The target is a bacterial ferrous iron transporter FeoA-like domain-containing protein.

Target sequence: MVSPGEEVRLVDIRGGWGIRHRLADMGLTPGETLRIVQAGPSGPLLVAVRDFRLALGRGMAHKIMVEPI

Starting minibinder sequence: DLKRQLLQAKRLKAVLGNNSIEYSMKDGLKIAEKALGMDVVYDEDDYSFALRYPAGAFDSSVDGDNIFIEAKYFSLTIDTKKNSIKLSTKEKQ

This is the structural model for those sequences.
């Protein structure tokens, strides 16, 4: 679990090519900086990427592999 | 801006009137895409979803299993435990 306000770098997305491609179209590409806006203890996540927000369910949040910056 | 949000509200009212209606995640995300112009991803097999919207257009937050996205003329409450979305229209002020 990451803290709100924390910036992380996207490393990879777990899943098939289709889901990875669709998320890349939304701005989730390896190397991209994500800022954690809010994180629920049960898994929902709000992240900021550039000038947009992504609301992620738990299952999707678990697919997103990040590392500290 | 407010003009875009008024158009989004008009389109949403065409779907649900001046009501607050709870939809399945699949149906609710489709409405968010079509009426509100949000980018969506949904995988029904594992109930994973992503919803993308402009940062400055909405107040959004997480509380427990719920994601709240609030605008002046409409709101979404995403319940990730029930796998549903409540879409609401608000009266113009």
């Amino acid at each position: 679990m990451v803290s709100p306000g924390e910036e992380v770098r996207l490393v990879d997305i777990r899943g098939g090519w289709g889901i990875r491609h669709r998320l890349a179209d939304m701005g989730l590409t390896p190397g991209e900086t994500l800022r954690i806006v809010q994180a629920g203890p049960s898994g929902p996540l709000l992240v900021a990427v550039r000038d947009f927000r992504l609301a992620l369910g738990r299952g999707m949040a678990h697919k997103i592999m990040v590392e500290p910056i | 801006d407010l003009k875009r949000q008024l158009l989004q509200a008009k389109r949403l009212k065409a779907v649900l009137g001046n009501n607050s209606i709870e939809y399945s995640m699949k149906d609710g995300l489709k409405i968010a895409e079509k009426a509100l112009g949000m980018d969506v991803v949904y995988d029904e097999d594992d109930y994973s979803f992503a919803l993308r919207y402009p940062a400055g257009a909405f107040d959004s937050s997480v509380d427990g299993d719920n994601i709240f996205i609030e605008a002046k003329y409409f709101s979404l409450t995403i319940d990730t435990k029930k796998n549903s979305i409540k879409l609401s229209t608000k009266e113009k002020q």

All structures and effects described here were predicted, and none rests on a binding measurement.

The first variant changed the binder's S to I at position 48 and R to Q at position 52. Against the target, it was predicted to perform far worse than the parent sequence, here the starting design. I48 traded contact with target G59 for K63, and binder A50 lost target M60. Q52 kept the arginine's hydrogen bond to the target's M26 backbone and its packing, so those contacts alone were apparently not enough.

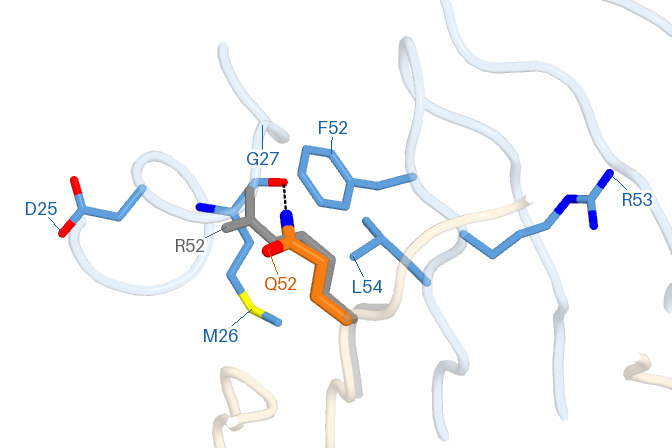
R to Q at position 52 near target M26, F52 and L54, with the old side chain gray, the new one orange and target residues blue. Throughout, dashed lines are the polar contacts of just the one model drawn; the text counts only contacts that most of the models share.

With P to L at position 54 and I to V at position 67, predicted target engagement fell far below that of the parent sequence. Binder I67 had rested on target P44 and A55, while P54 only grazed the target. No reliable pose emerged, leaving the cause unclear.

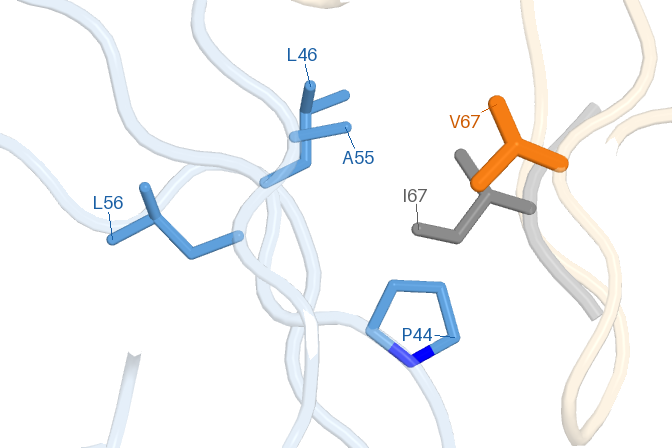
I to V at position 67, with target P44, L46, A55 and L56.

The variant with S to Y at position 48 and F to Y at position 49 was expected to bind less tightly than the parent sequence. Y48 reached target I19 and K63, but the salt bridge from binder D46 to K63 disappeared, and Y49 lost the phenylalanine's contact with target L56. The bulkier residue at 48 may have crowded the charge pair.

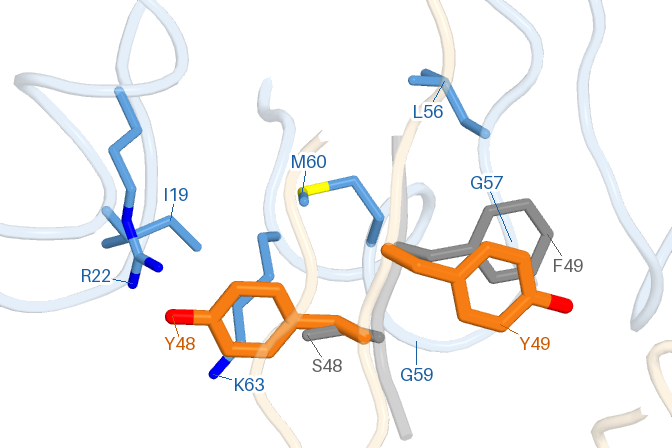
S to Y at position 48 and F to Y at position 49, with target I19, L56, G57 and K63.

Set against the parent sequence, the variant with S to D at position 60 and S to T at position 88 was a stronger predicted binder. The serine at 60, on strand 4, had hardly reached the target, whereas D60 lay against target L46 and formed a salt bridge with R53. Position 88 made no steady contact either way, so the new charge pair was the likelier cause, though it was not tested alone. Both mutations entered the parent sequence.

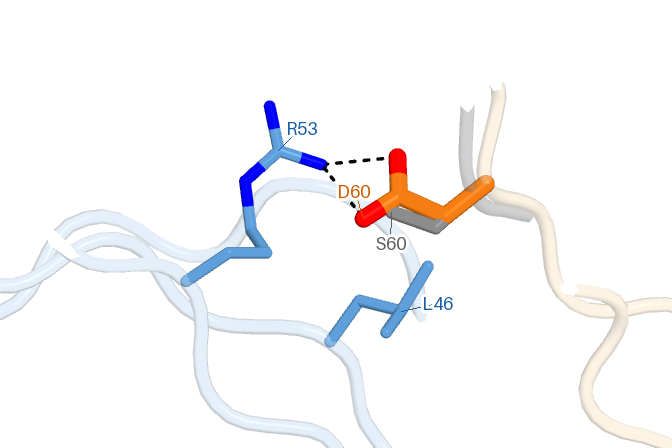
S to D at position 60, with target L46 and R53.

The form with R to Y at position 52 and A to L at position 55 performed far worse than the new parent sequence in the prediction. Both residues kept their contacts, but binder A50 came away from target M26 and M60. The larger side chains perhaps shifted how strand 3 sat.

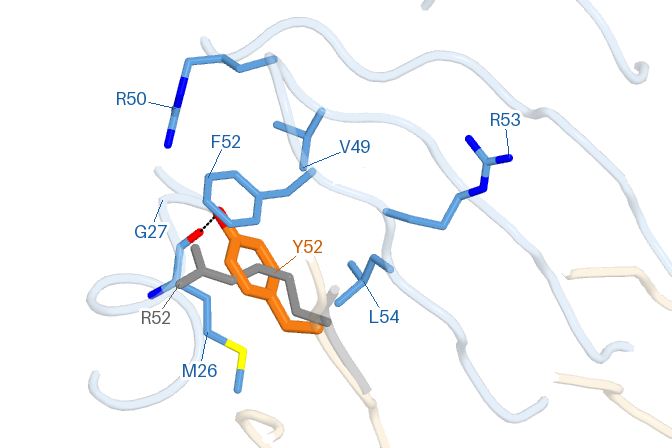
R to Y at position 52, with target M26, F52 and L54.

Changing Y to V at position 53 and S to A at position 61 sharply reduced computed engagement relative to the parent sequence. V53 still paired with the target's R53 backbone, and position 61 stayed peripheral. However, binder R52 lost target M26, and binder A55 lost its backbone hydrogen bond to target D51, suggesting that this end of the strand had loosened.

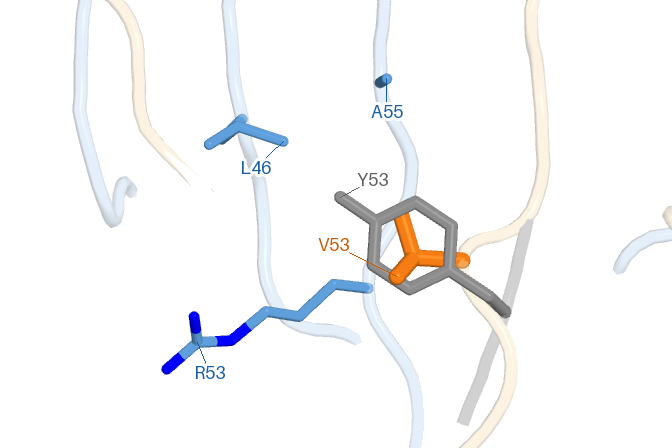
Y to V at position 53, with target L46, R53 and A55.

The variant with R to D at position 52 and Y to F at position 53 was predicted to bind far less tightly than the parent sequence. F53 preserved the tyrosine's contacts, while D52 lost the hydrogen bond to the target's M26 backbone. A carboxylate cannot donate to a backbone carbonyl, and it probably sat poorly against nonpolar target F52 and L54.

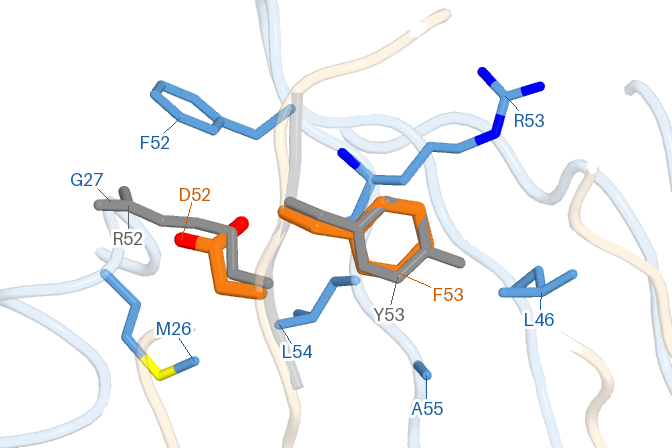
R to D at position 52 and Y to F at position 53, with target M26, F52, R53 and L54.

Compared with the parent sequence, the variant carrying V to P at position 41 and R to E at position 52 was a much weaker modelled binder. P41 still touched target R22 and M26, although proline generally suits a strand poorly. E52 lost the hydrogen bond to M26, and new salt bridges from binder E33 and D39 to target R22 did not compensate.

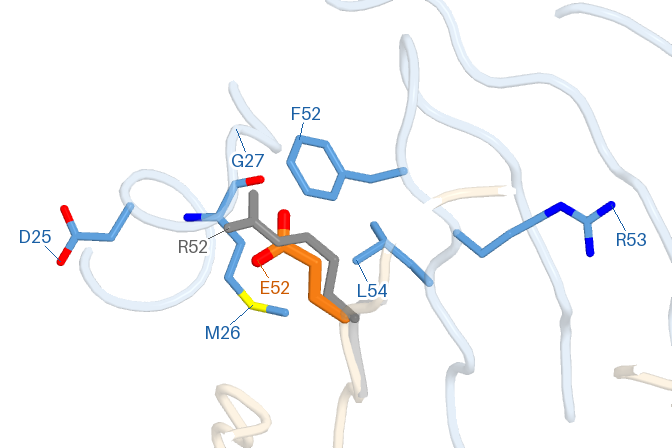
R to E at position 52, with target M26, F52 and L54.

The form with F to R at position 49 and A to I at position 50 was predicted to fare far worse than the parent sequence. R49 kept the backbone hydrogen bond to target G57 but gave up the ring's packing on L56 and G57. I50 left target M26 and reached L23, L54 and L56, so added hydrophobic contact did not rescue the pair.

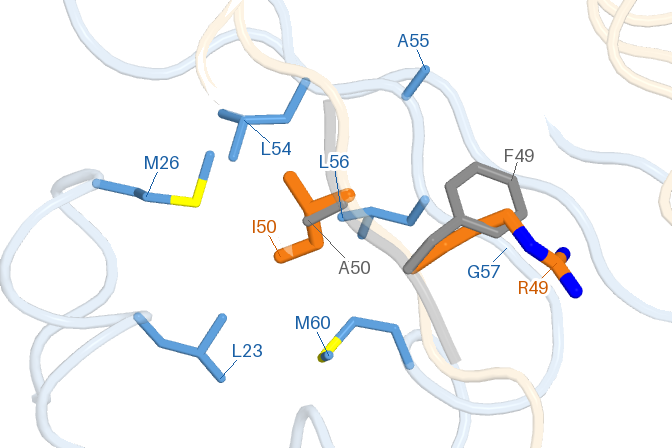
F to R at position 49 and A to I at position 50, with target L23, M26, L54, L56 and G57.

Predicted engagement dropped below that of the parent sequence with F to E at position 49 and R to P at position 52. E49 lost target L56, and P52 lost target F52 and the hydrogen bond to M26. Binder V41 and A50 also left M26. The contacts did not explain why this cost less than the earlier variants at 52.

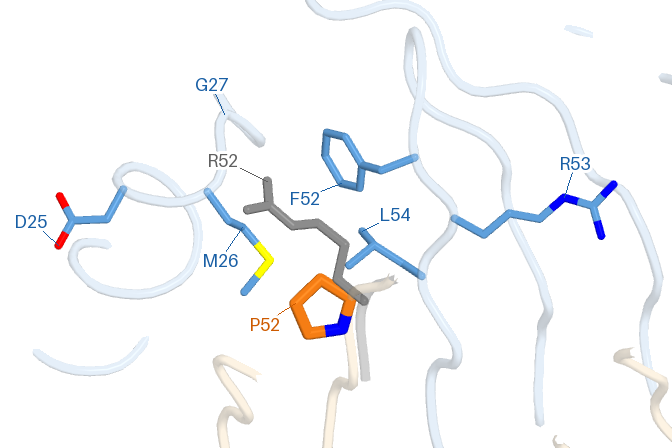
R to P at position 52, with target M26, F52 and L54.

The variant with P to W at position 54 and D to Q at position 60 was expected to bind much less tightly than the parent sequence. W54 gained packing on target F52, while neutral Q60 stayed against target L46 and R53 without the salt bridge. That fitted a role for the charge, although losing the proline's backbone restraint may also have mattered.

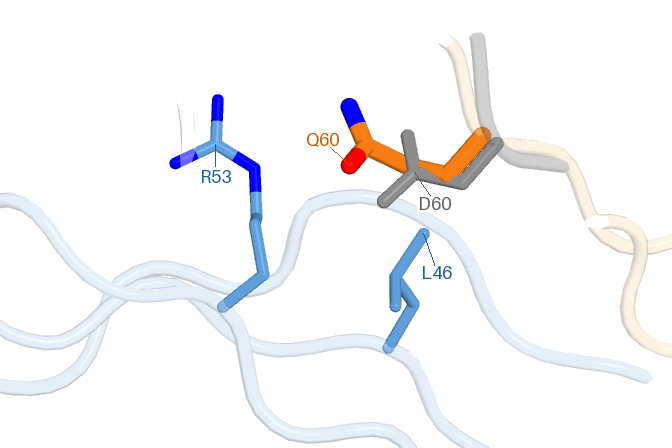
D to Q at position 60, with target L46 and R53.

Next to the parent sequence, the variant with Y to W at position 53 and V to M at position 62 was a stronger computed binder. The tyrosine had packed only on target R53, whereas the indole also covered L46, L54 and A55. M62 kept the valine's contacts with target Q38, P44 and L46 and added A39. Binder D43 also gained target I19 and a salt bridge to K63. Fuller coverage around L46 plausibly helped, though neither mutation could be credited alone. Both were carried forward.

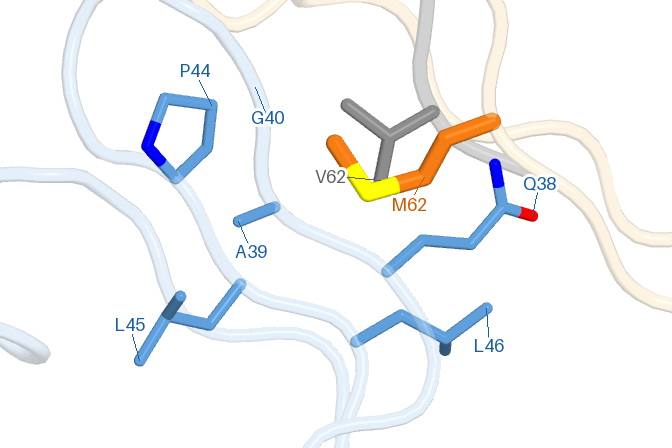
V to M at position 62, with target Q38, A39, P44 and L46.

The form with D to N at position 46 and M to D at position 62 performed worse in the prediction than the updated parent sequence. N46 lost the salt bridge to target K63, as did binder D43. D62 lost target A39 and P44 and its hydrogen bond to Q38, consistent with a short, charged side chain suiting this largely nonpolar patch poorly.

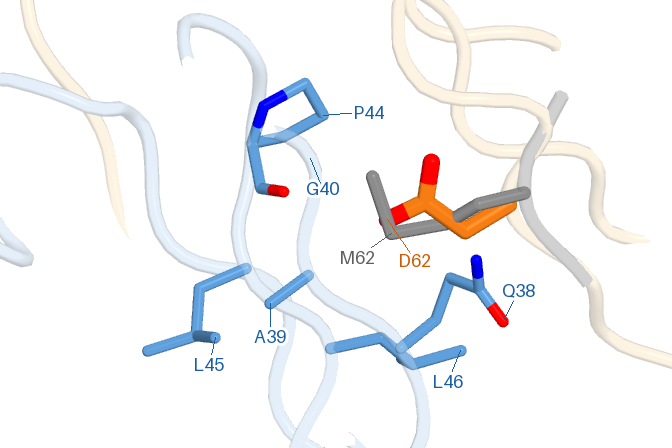
M to D at position 62, with target Q38, A39, P44 and L46.

With L to I at position 51 and W to E at position 53, modelled engagement was lower than for the parent sequence. I51 kept the backbone hydrogen bond to target A55. E53 formed no salt bridge with target R53 and gave up L46, L54 and A55, which suggested that this site valued a broad ring over an opposite charge.

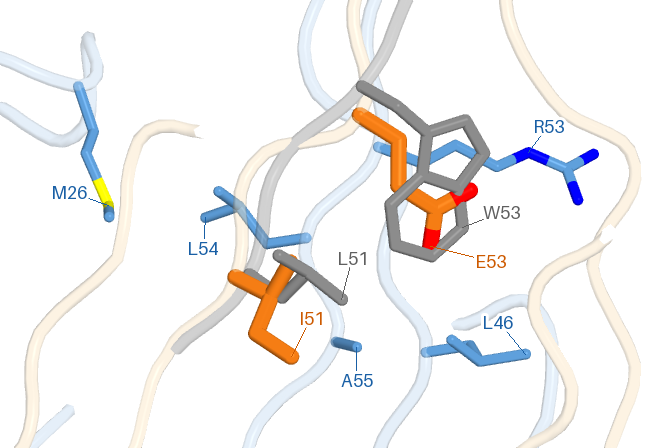
L to I at position 51 and W to E at position 53, with target L46, R53, L54 and A55.

The variant with L to K at position 51 and D to E at position 60 was predicted to bind far less tightly than the parent sequence. K51 kept the bond to target A55, and E60 kept the bridge to target R53. Farther away, binder D43 and D46 both lost their salt bridges to target K63, a change the local contacts did not explain.

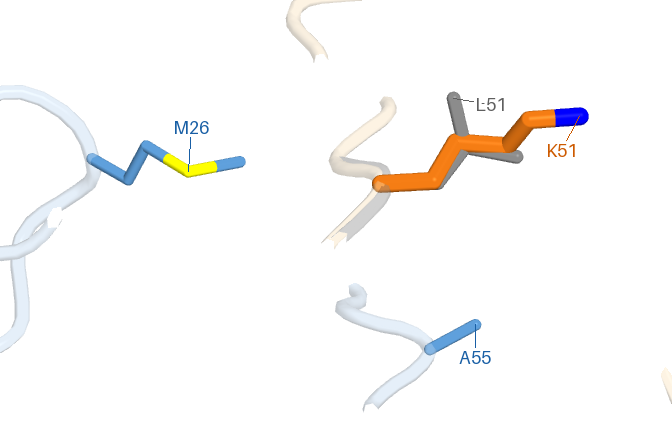
L to K at position 51, with target M26 and A55.

Set against the parent sequence, the variant with D to K at position 43 and R to W at position 52 was a far weaker predicted binder. K43 lost target I19 and K63, probably repelled by the like charge. W52 added target L23 but lost the hydrogen bond to M26.

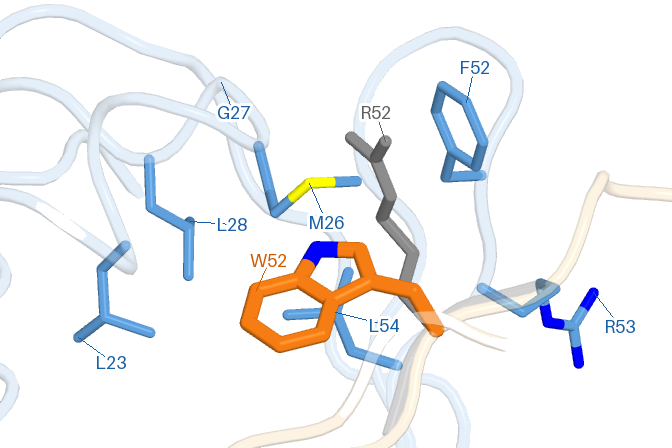
R to W at position 52, with target L23, M26, F52 and L54.

The form with A to F at position 55 and I to S at position 78 was predicted to perform worse than the parent sequence. F55, in a loop, exchanged target F52 for R53 while holding D51. S78 lost the isoleucine's glancing contact with target A55, and binder T80 lost target P44. Shrinking a hydrophobic strand residue may also have unsettled the binder's own packing.

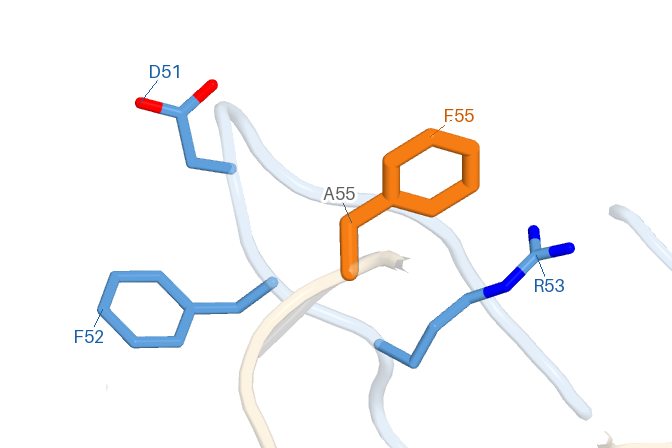
A to F at position 55, with target D51, F52 and R53.

The best design therefore carried W53, D60, M62 and T88. It was predicted to bind far better than the starting design, with a confidently modelled interface.

Final sequence: DLKRQLLQAKRLKAVLGNNSIEYSMKDGLKIAEKALGMDVVYDEDDYSFALRWPAGAFDDSMDGDNIFIEAKYFSLTIDTKKNSIKLTTKEKQ

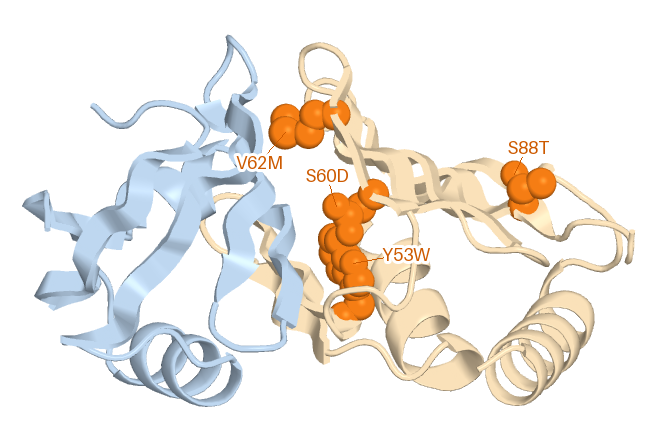
The final complex, with the target pale blue, the binder pale orange and side chains that differ from the start as orange spheres.

For this target, the predictions favored a binder strand pairing through the backbone at positions 49, 51 and 53 with target G57, A55 and R53, extended by a bond from binder A55 to target D51. Along it they favored small residues at 48, 50 and 55, phenylalanine at 49, leucine at 51 and proline at 54. Arginine at 52 lay across target M26, F52 and L54 while bonding to the M26 backbone, and every variant replacing it fared worse. Around target L46, the preference was for a broad aromatic at 53 and a long nonpolar side chain at 62. Aspartates at 43 and 46 suited target K63, and one at 60 suited target R53.

The predictions disfavored removing those negative charges, placing charge at 49, 53 or 62, and adding bulk at 48, 50 or 55, even where it brought new contacts. Because mutations always came in pairs, each single-position preference remains an inference.